Substitutions in a nanobody against a DsrE family protein

The target, a DsrE family protein from unclassified Candidatus Bathyarchaeota: MEKNILVIIKSSPVTNLNYYEALRTAAGLWDHMVTVLWIGKGVHGAVDNIDKSLTDRFLTDLPELDIDLFVETESLFSSGFDEEDLIESVELADSYKVLELIGEAEVTLVY

The starting nanobody: QVQLQESGGGLVQPGGSLRLSCAASGTTFSSMPNGWYRQAPGKERELVASIIGEIIPVYAESVEGRFTISRDNVKNTLYLQMNSLKPEDTAMYYCRDQQEGSWGQGTQVTVSS

The predicted pose of the binder on its target:
């Protein structure tokens, strides 16, 4: 049975490989209803100004697998970025959307 | 294993305030989302406030501006400050760390004249 799966990325991609593992895991769960959410220091993975050679394939493939990509708005702005900096397929998630994602998730993975 | 105990509910008039507490024992709150849920009679349980990774509190639209979630990591306690209460807020309130598989008994909040 398909499950609602939320993959939260809160770790900075600069300091560890959790970012890569999170995206690989999301892609591997494509037969479920998967959503990816960047929060906190993880928002650096959602912006289009960092070398992403390890993850570019996943970032291209995930939307084609109907995997939704969100970045939490307050975390993005407090990190010094704005909507113009986002990778094209990533949408902002305000606090209402984030709460919805958490409440609907049957499985949550945190990276 | 975390055991969670809710308290602080009661009967209040519309416009009143209550502060709910959720004491964790056995271990500390995890880095998973934790929050407050409520369930009114005949309705599904809904998440109304959550703290994600000690960073961002988030709220349902129906309670934003009136409810404040907070966590005291020294006391290992999650709080829900509820102001400007409305009859629609009447429900059993539960706290949860998303790693918990079961629900506690909750604390009843009743808003009535």

The site centres on a target helix bearing S95, Y96, V98, L99 and I102, with strand residues I8, E72, T108 and V110 and loop residue I39 nearby. It is largely hydrophobic, with some polar groups.

Numbering runs sequentially along each chain rather than by an antibody scheme. Every substitution is in the binder, and each mutant is made from and compared with the parent sequence, the best design so far. All structures and outcomes here come from computation, and none has been measured.

1. What does S31L+I56R+Y59K do? Predicted affinity stays about the same, and the parent sequence is kept. Binder R56 forms salt bridges with target E72 and E74, while L31 and K59 make little contact. The pose shifts, adding contacts around target G103 but separating binder P33 from target I8 and I102, so gains and losses may cancel.

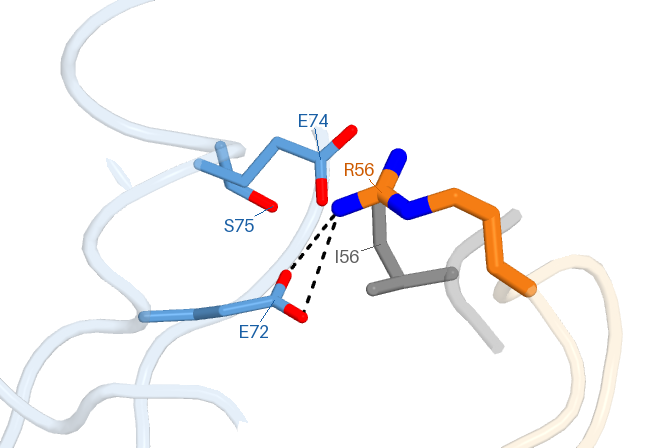
I56R is shown with the old side chain in gray, the new one in orange, and target E72, E74 and S75 in blue. The close-ups each come from a single predicted structure, whose polar contacts are dashed; the text counts only contacts that most of the models share.

2. How does S50R fare? It is predicted to weaken binding and is dropped. The small CDR2 serine lies at the edge of contact with target L99 and I102. The mutant has no reliable pose, but a long, charged arginine plausibly fits poorly against these hydrophobic residues.

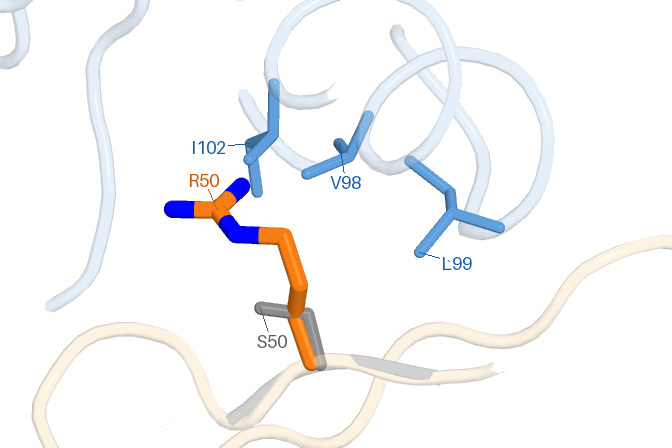
S50R is overlaid on the parent's pose beside target V98, L99 and I102.

3. What follows from S50V+V58I+Y59I? The prediction is essentially level, so none is retained. Binder V50 now rests against target L99 and I102, I58 extends its reach to target I39 and E72, and I59 remains peripheral. Binder E64 loses its hydrogen bond to target Y96, which may offset the added packing.

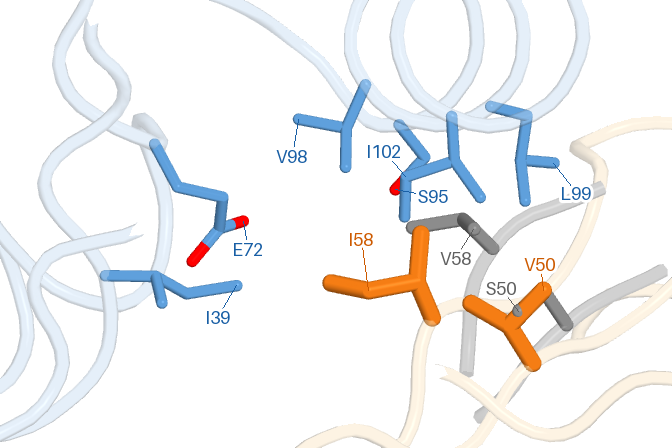
V58I and S50V appear with target I39, E72, S95, V98, L99 and I102.

4. What happens with P33G? Predicted affinity decreases sharply, and proline stays. In the parent sequence, this CDR1 residue nestles against target I8, I102 and T108. Glycine removes the ring and frees the backbone, and either change could matter, though the mutant cannot be placed with confidence.

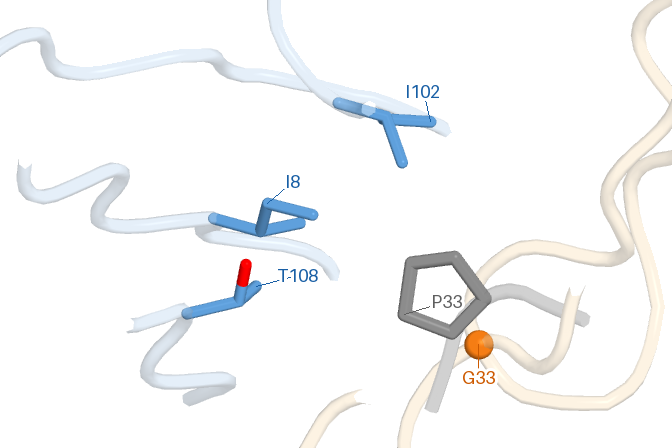
P33G is shown near target I8, I102 and T108.

5. Where does V58E+Y59F land? It comes out far behind in the prediction and is discarded, with no dependable pose. Binder V58 lies against target S95, V98 and L99, where burying a charge would probably be costly. Binder Y59 only grazes that helix, but the pair does not separate the two effects.

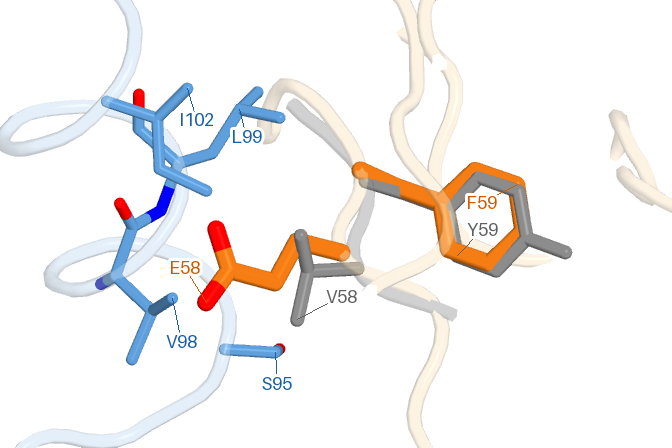
V58E and Y59F are overlaid on the parent's pose with target S95, V98, L99 and I102.

6. Does I52F change anything? Predicted binding hardly moves, and isoleucine is kept. Phenylalanine preserves the contacts with target I39 and I102 and adds I8, while binder I55 also meets target I39. This patch seems to accept a larger hydrophobic group without rewarding it.

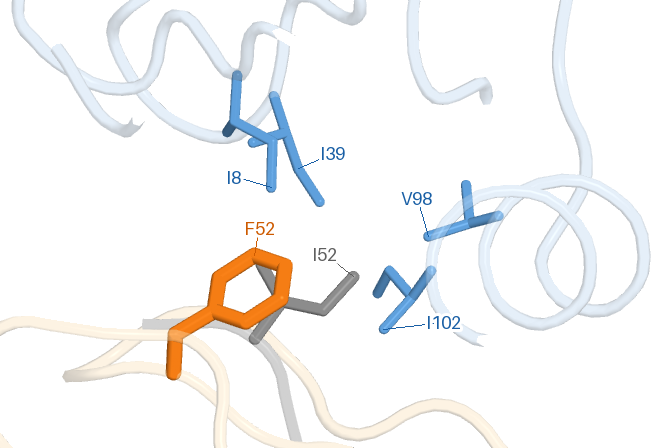
I52F sits among target I8, I39, V98 and I102.

7. What is the effect of V58Y? It is predicted to strengthen binding, and this mutant becomes the parent sequence. Tyrosine keeps valine's contacts with target S95, V98 and L99, and also touches and hydrogen bonds to E72. A ring that covers the helix and carries a hydroxyl to the nearby carboxylate probably explains the gain, even though binder P33 loses contact with target I8.

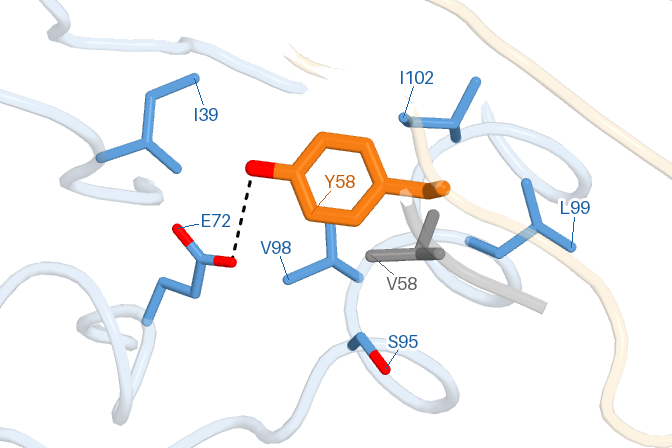
V58Y is drawn with target I39, E72, S95, V98, L99 and I102.

8. How does P33L+Y59F+Q98N compare? Predicted affinity falls steeply, and the parent sequence stands. Before the change, binder P33 contacts target I102 and T108, binder Y59 is marginal, and binder Q98 hydrogen bonds to target T108 and the I102 backbone. With no trustworthy pose for the mutant, the loss cannot be assigned to one substitution.

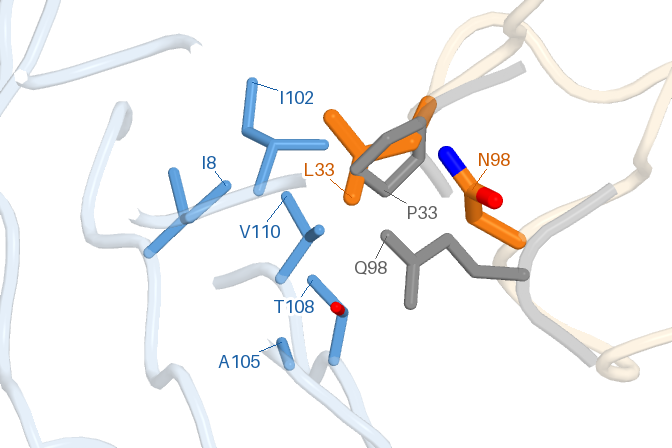
P33L and Q98N appear beside target I8, I102, A105, T108 and V110.

9. What about Y59F alone? It is predicted to weaken binding greatly and is not kept. Binder Y59 only brushes target Y96 and L99, and the mutant yields no reliable pose, so the contacts do not explain the cost of removing the hydroxyl. This substitution may have contributed to the losses in mutants 5 and 8.

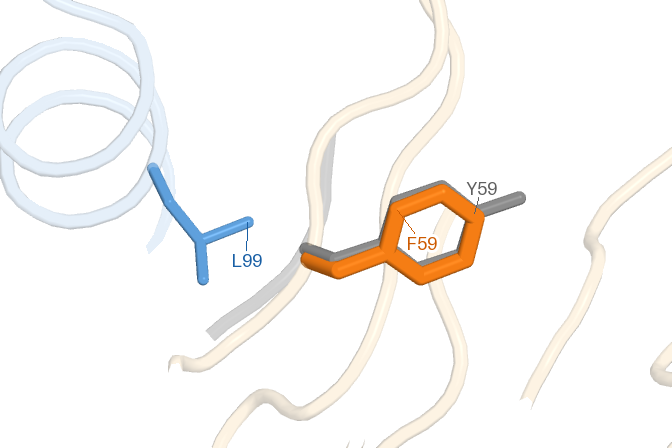
Y59F is shown next to target L99.

10. What comes of I55D+Q98N? The prediction is roughly a tie, leaving the parent sequence in place. Binder position 55 has no lasting contact with either side chain. The shorter N98 loses glutamine's hydrogen bonds and binder P33 leaves target I102, while binder I52 gains target I8, perhaps in compensation.

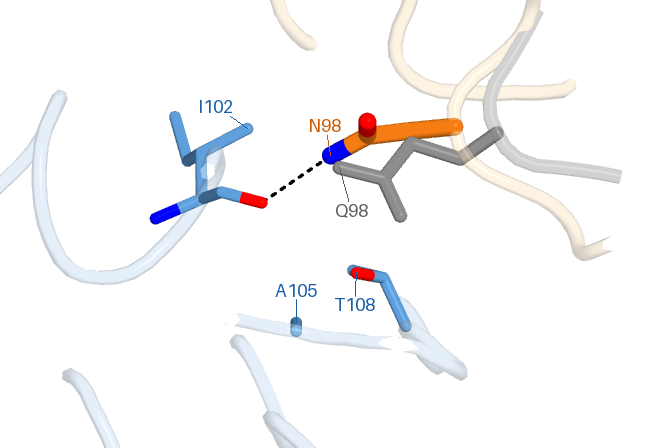
Q98N is drawn with target I102, A105 and T108.

11. How does S50F+I52Q+Y59V turn out? It comes out far behind in the prediction and is set aside. No pose is dependable, and several causes are possible. Binder F50 may crowd target L99 and I102, Q52 puts a polar group where isoleucine met target I39 and I102, and V59 replaces a tyrosine already seen to be sensitive.

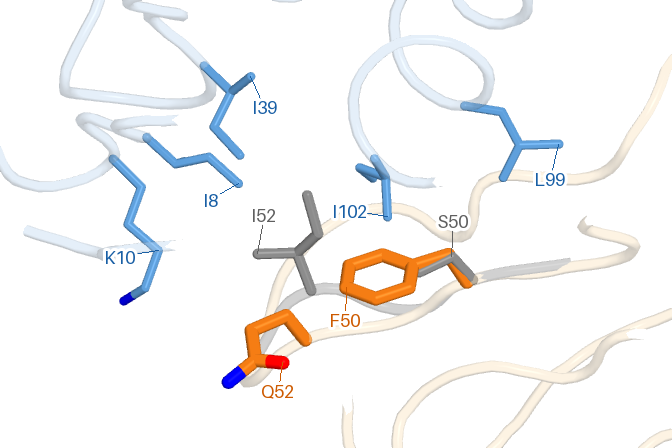
I52Q and S50F are overlaid on the parent's pose near target I8, K10, I39, L99 and I102.

12. What does I56L bring? Predicted affinity is about unchanged, and the substitution is not carried forward. Binder position 56 trades a glancing contact with target I39 for one with E74. Binder I55 picks up target I39 while Y58 loses its hydrogen bond to target E72, suggesting that this bond is either dispensable or compensated here.

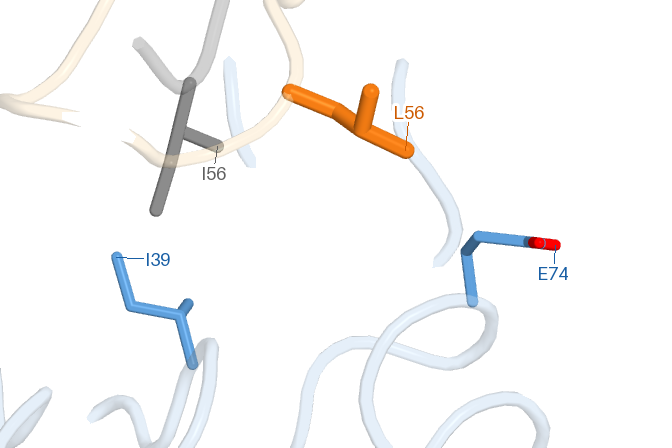
I56L appears with target I39 and E74.

13. What is the result of P57R? Predicted affinity decreases greatly, so proline remains. Binder P57 makes no sustained target contact, and the mutant cannot be placed reliably. The proline may help shape CDR2 and position the neighbouring Y58, although the contacts cannot establish this.

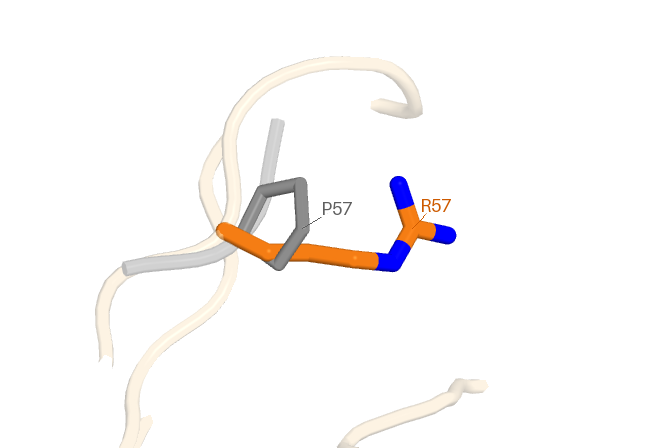
P57R is overlaid on the parent's pose, with no target residue close enough to draw.

14. Where does I52L+Q98N stand? It is predicted to weaken binding and is dropped. Binder L52 keeps target I39 but loses I102, while binder N98 keeps the hydrogen bond to target T108 but loses the one to the I102 backbone. Both substitutions reduce contact with the same helix residue, and either could contribute.

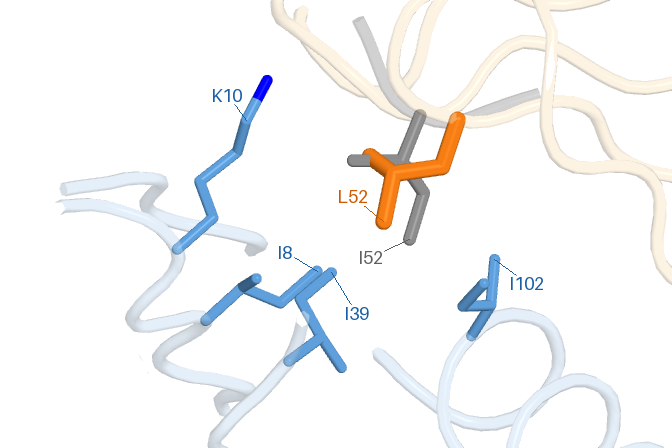
I52L is shown among target I8, K10, I39 and I102.

15. What happens with P33L+I55D+Y59F? It comes out ahead in the prediction, and all three substitutions enter the parent sequence. Binder L33 contacts target I102 and T108 as proline did, D55 has no steady partner, and F59 stays peripheral. Binder I52 exchanges target I102 for K10, and Q98 loses its bond to the target I102 backbone. These contacts do not explain the gain. P33L and Y59F both appeared in mutant 8, so their effects seem to depend on the surrounding sequence.

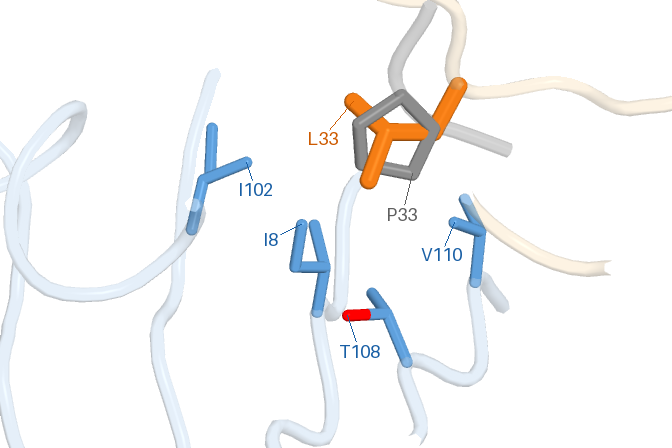
P33L is drawn beside target I8, I102, T108 and V110.

16. How does L33Q+Y58P fare? Predicted binding weakens sharply, and neither is kept. Binder Q33 only skims the target where leucine lay against I102 and T108. Binder P58 retains target S95 but gives up E72, V98 and L99. Lost packing at both positions probably outweighs the new contacts, which include a salt bridge from binder D55 to target K10.

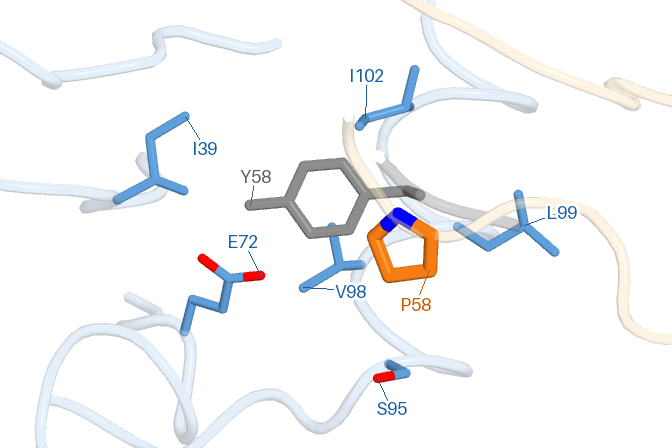
Y58P appears with target I39, E72, S95, V98, L99 and I102.

17. What does Q98N do on its own? Predicted affinity decreases, and glutamine stays. In this parent sequence, binder Q98 only lightly touches target I102 and T108, and asparagine does the same. The contacts therefore leave the loss unexplained.

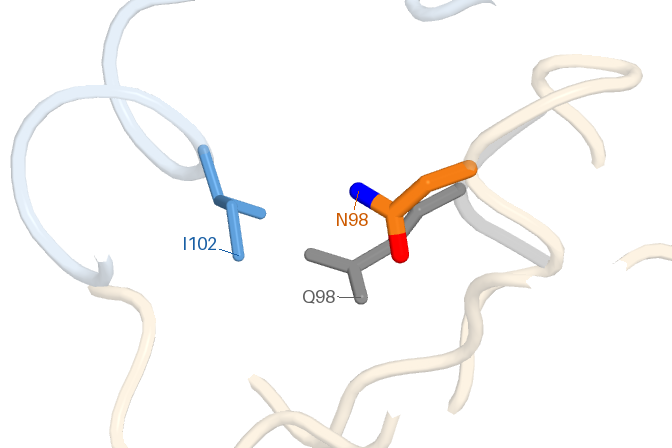
Q98N is shown beside target I102.

18. What follows from I56Y+F59Y? Predicted affinity increases, and both substitutions are kept. Binder I56 only grazed target K10 and I39, whereas Y56 lies against the target loop at I39 and G40. The restored Y59 remains at the margin of target Y96 and L99. The new loop packing is a plausible cause, but the effects of the two tyrosines are not separated.

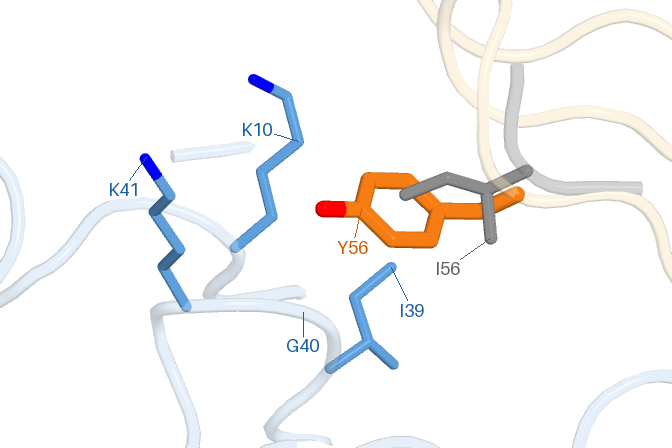
I56Y is drawn with target K10, I39, G40 and K41.

The best design overall is mutant 18, which carries P33L+I55D+I56Y+V58Y relative to the start. It comes out far ahead of the starting nanobody in the prediction, with a confidently modelled interface.

Its sequence: QVQLQESGGGLVQPGGSLRLSCAASGTTFSSMLNGWYRQAPGKERELVASIIGEDYPYYAESVEGRFTISRDNVKNTLYLQMNSLKPEDTAMYYCRDQQEGSWGQGTQVTVSS

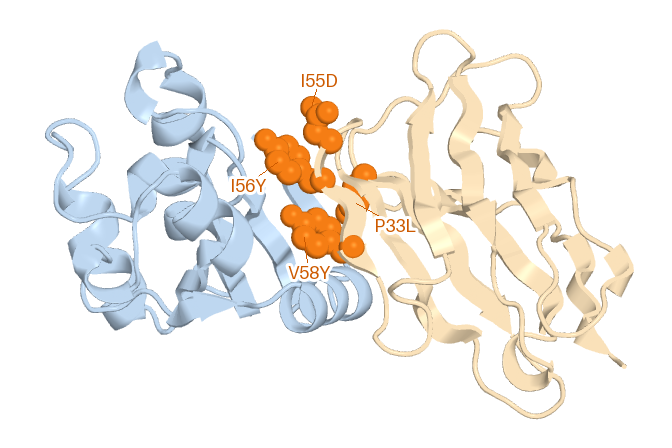
The whole final complex shows the target in pale blue, the binder in pale orange, and the side chains that differ from the start as orange spheres.

The predictions favor a binder that covers this target's hydrophobic surface and meets the polar groups around it. The clearest single gain is tyrosine at binder position 58, spanning target S95, V98 and L99 and reaching E72. Binder position 33 suits a nonpolar residue, proline or leucine, against target I102 and T108. Position 52 suits isoleucine or phenylalanine near target I8 and I39, and Y56, favored together with Y59, covers target I39 and G40. In the final model, binder M32, L47 and S50 contact target V110, L99 and I102 respectively, binder E61 and E64 meet target Y96, and binder Q99 hydrogen bonds to the target T108 backbone.

In the binder, the predictions disfavor glycine at 33 and arginine at 50 or 57, and asparagine at 98 appears in no improved mutant. Glutamate or proline at 58 and glutamine at 33 or 52 also look unfavorable, though they were tried only in combinations. Tyrosine is the safer choice at 59 despite its slight contact, since phenylalanine there is costly in one sequence and tolerated in another.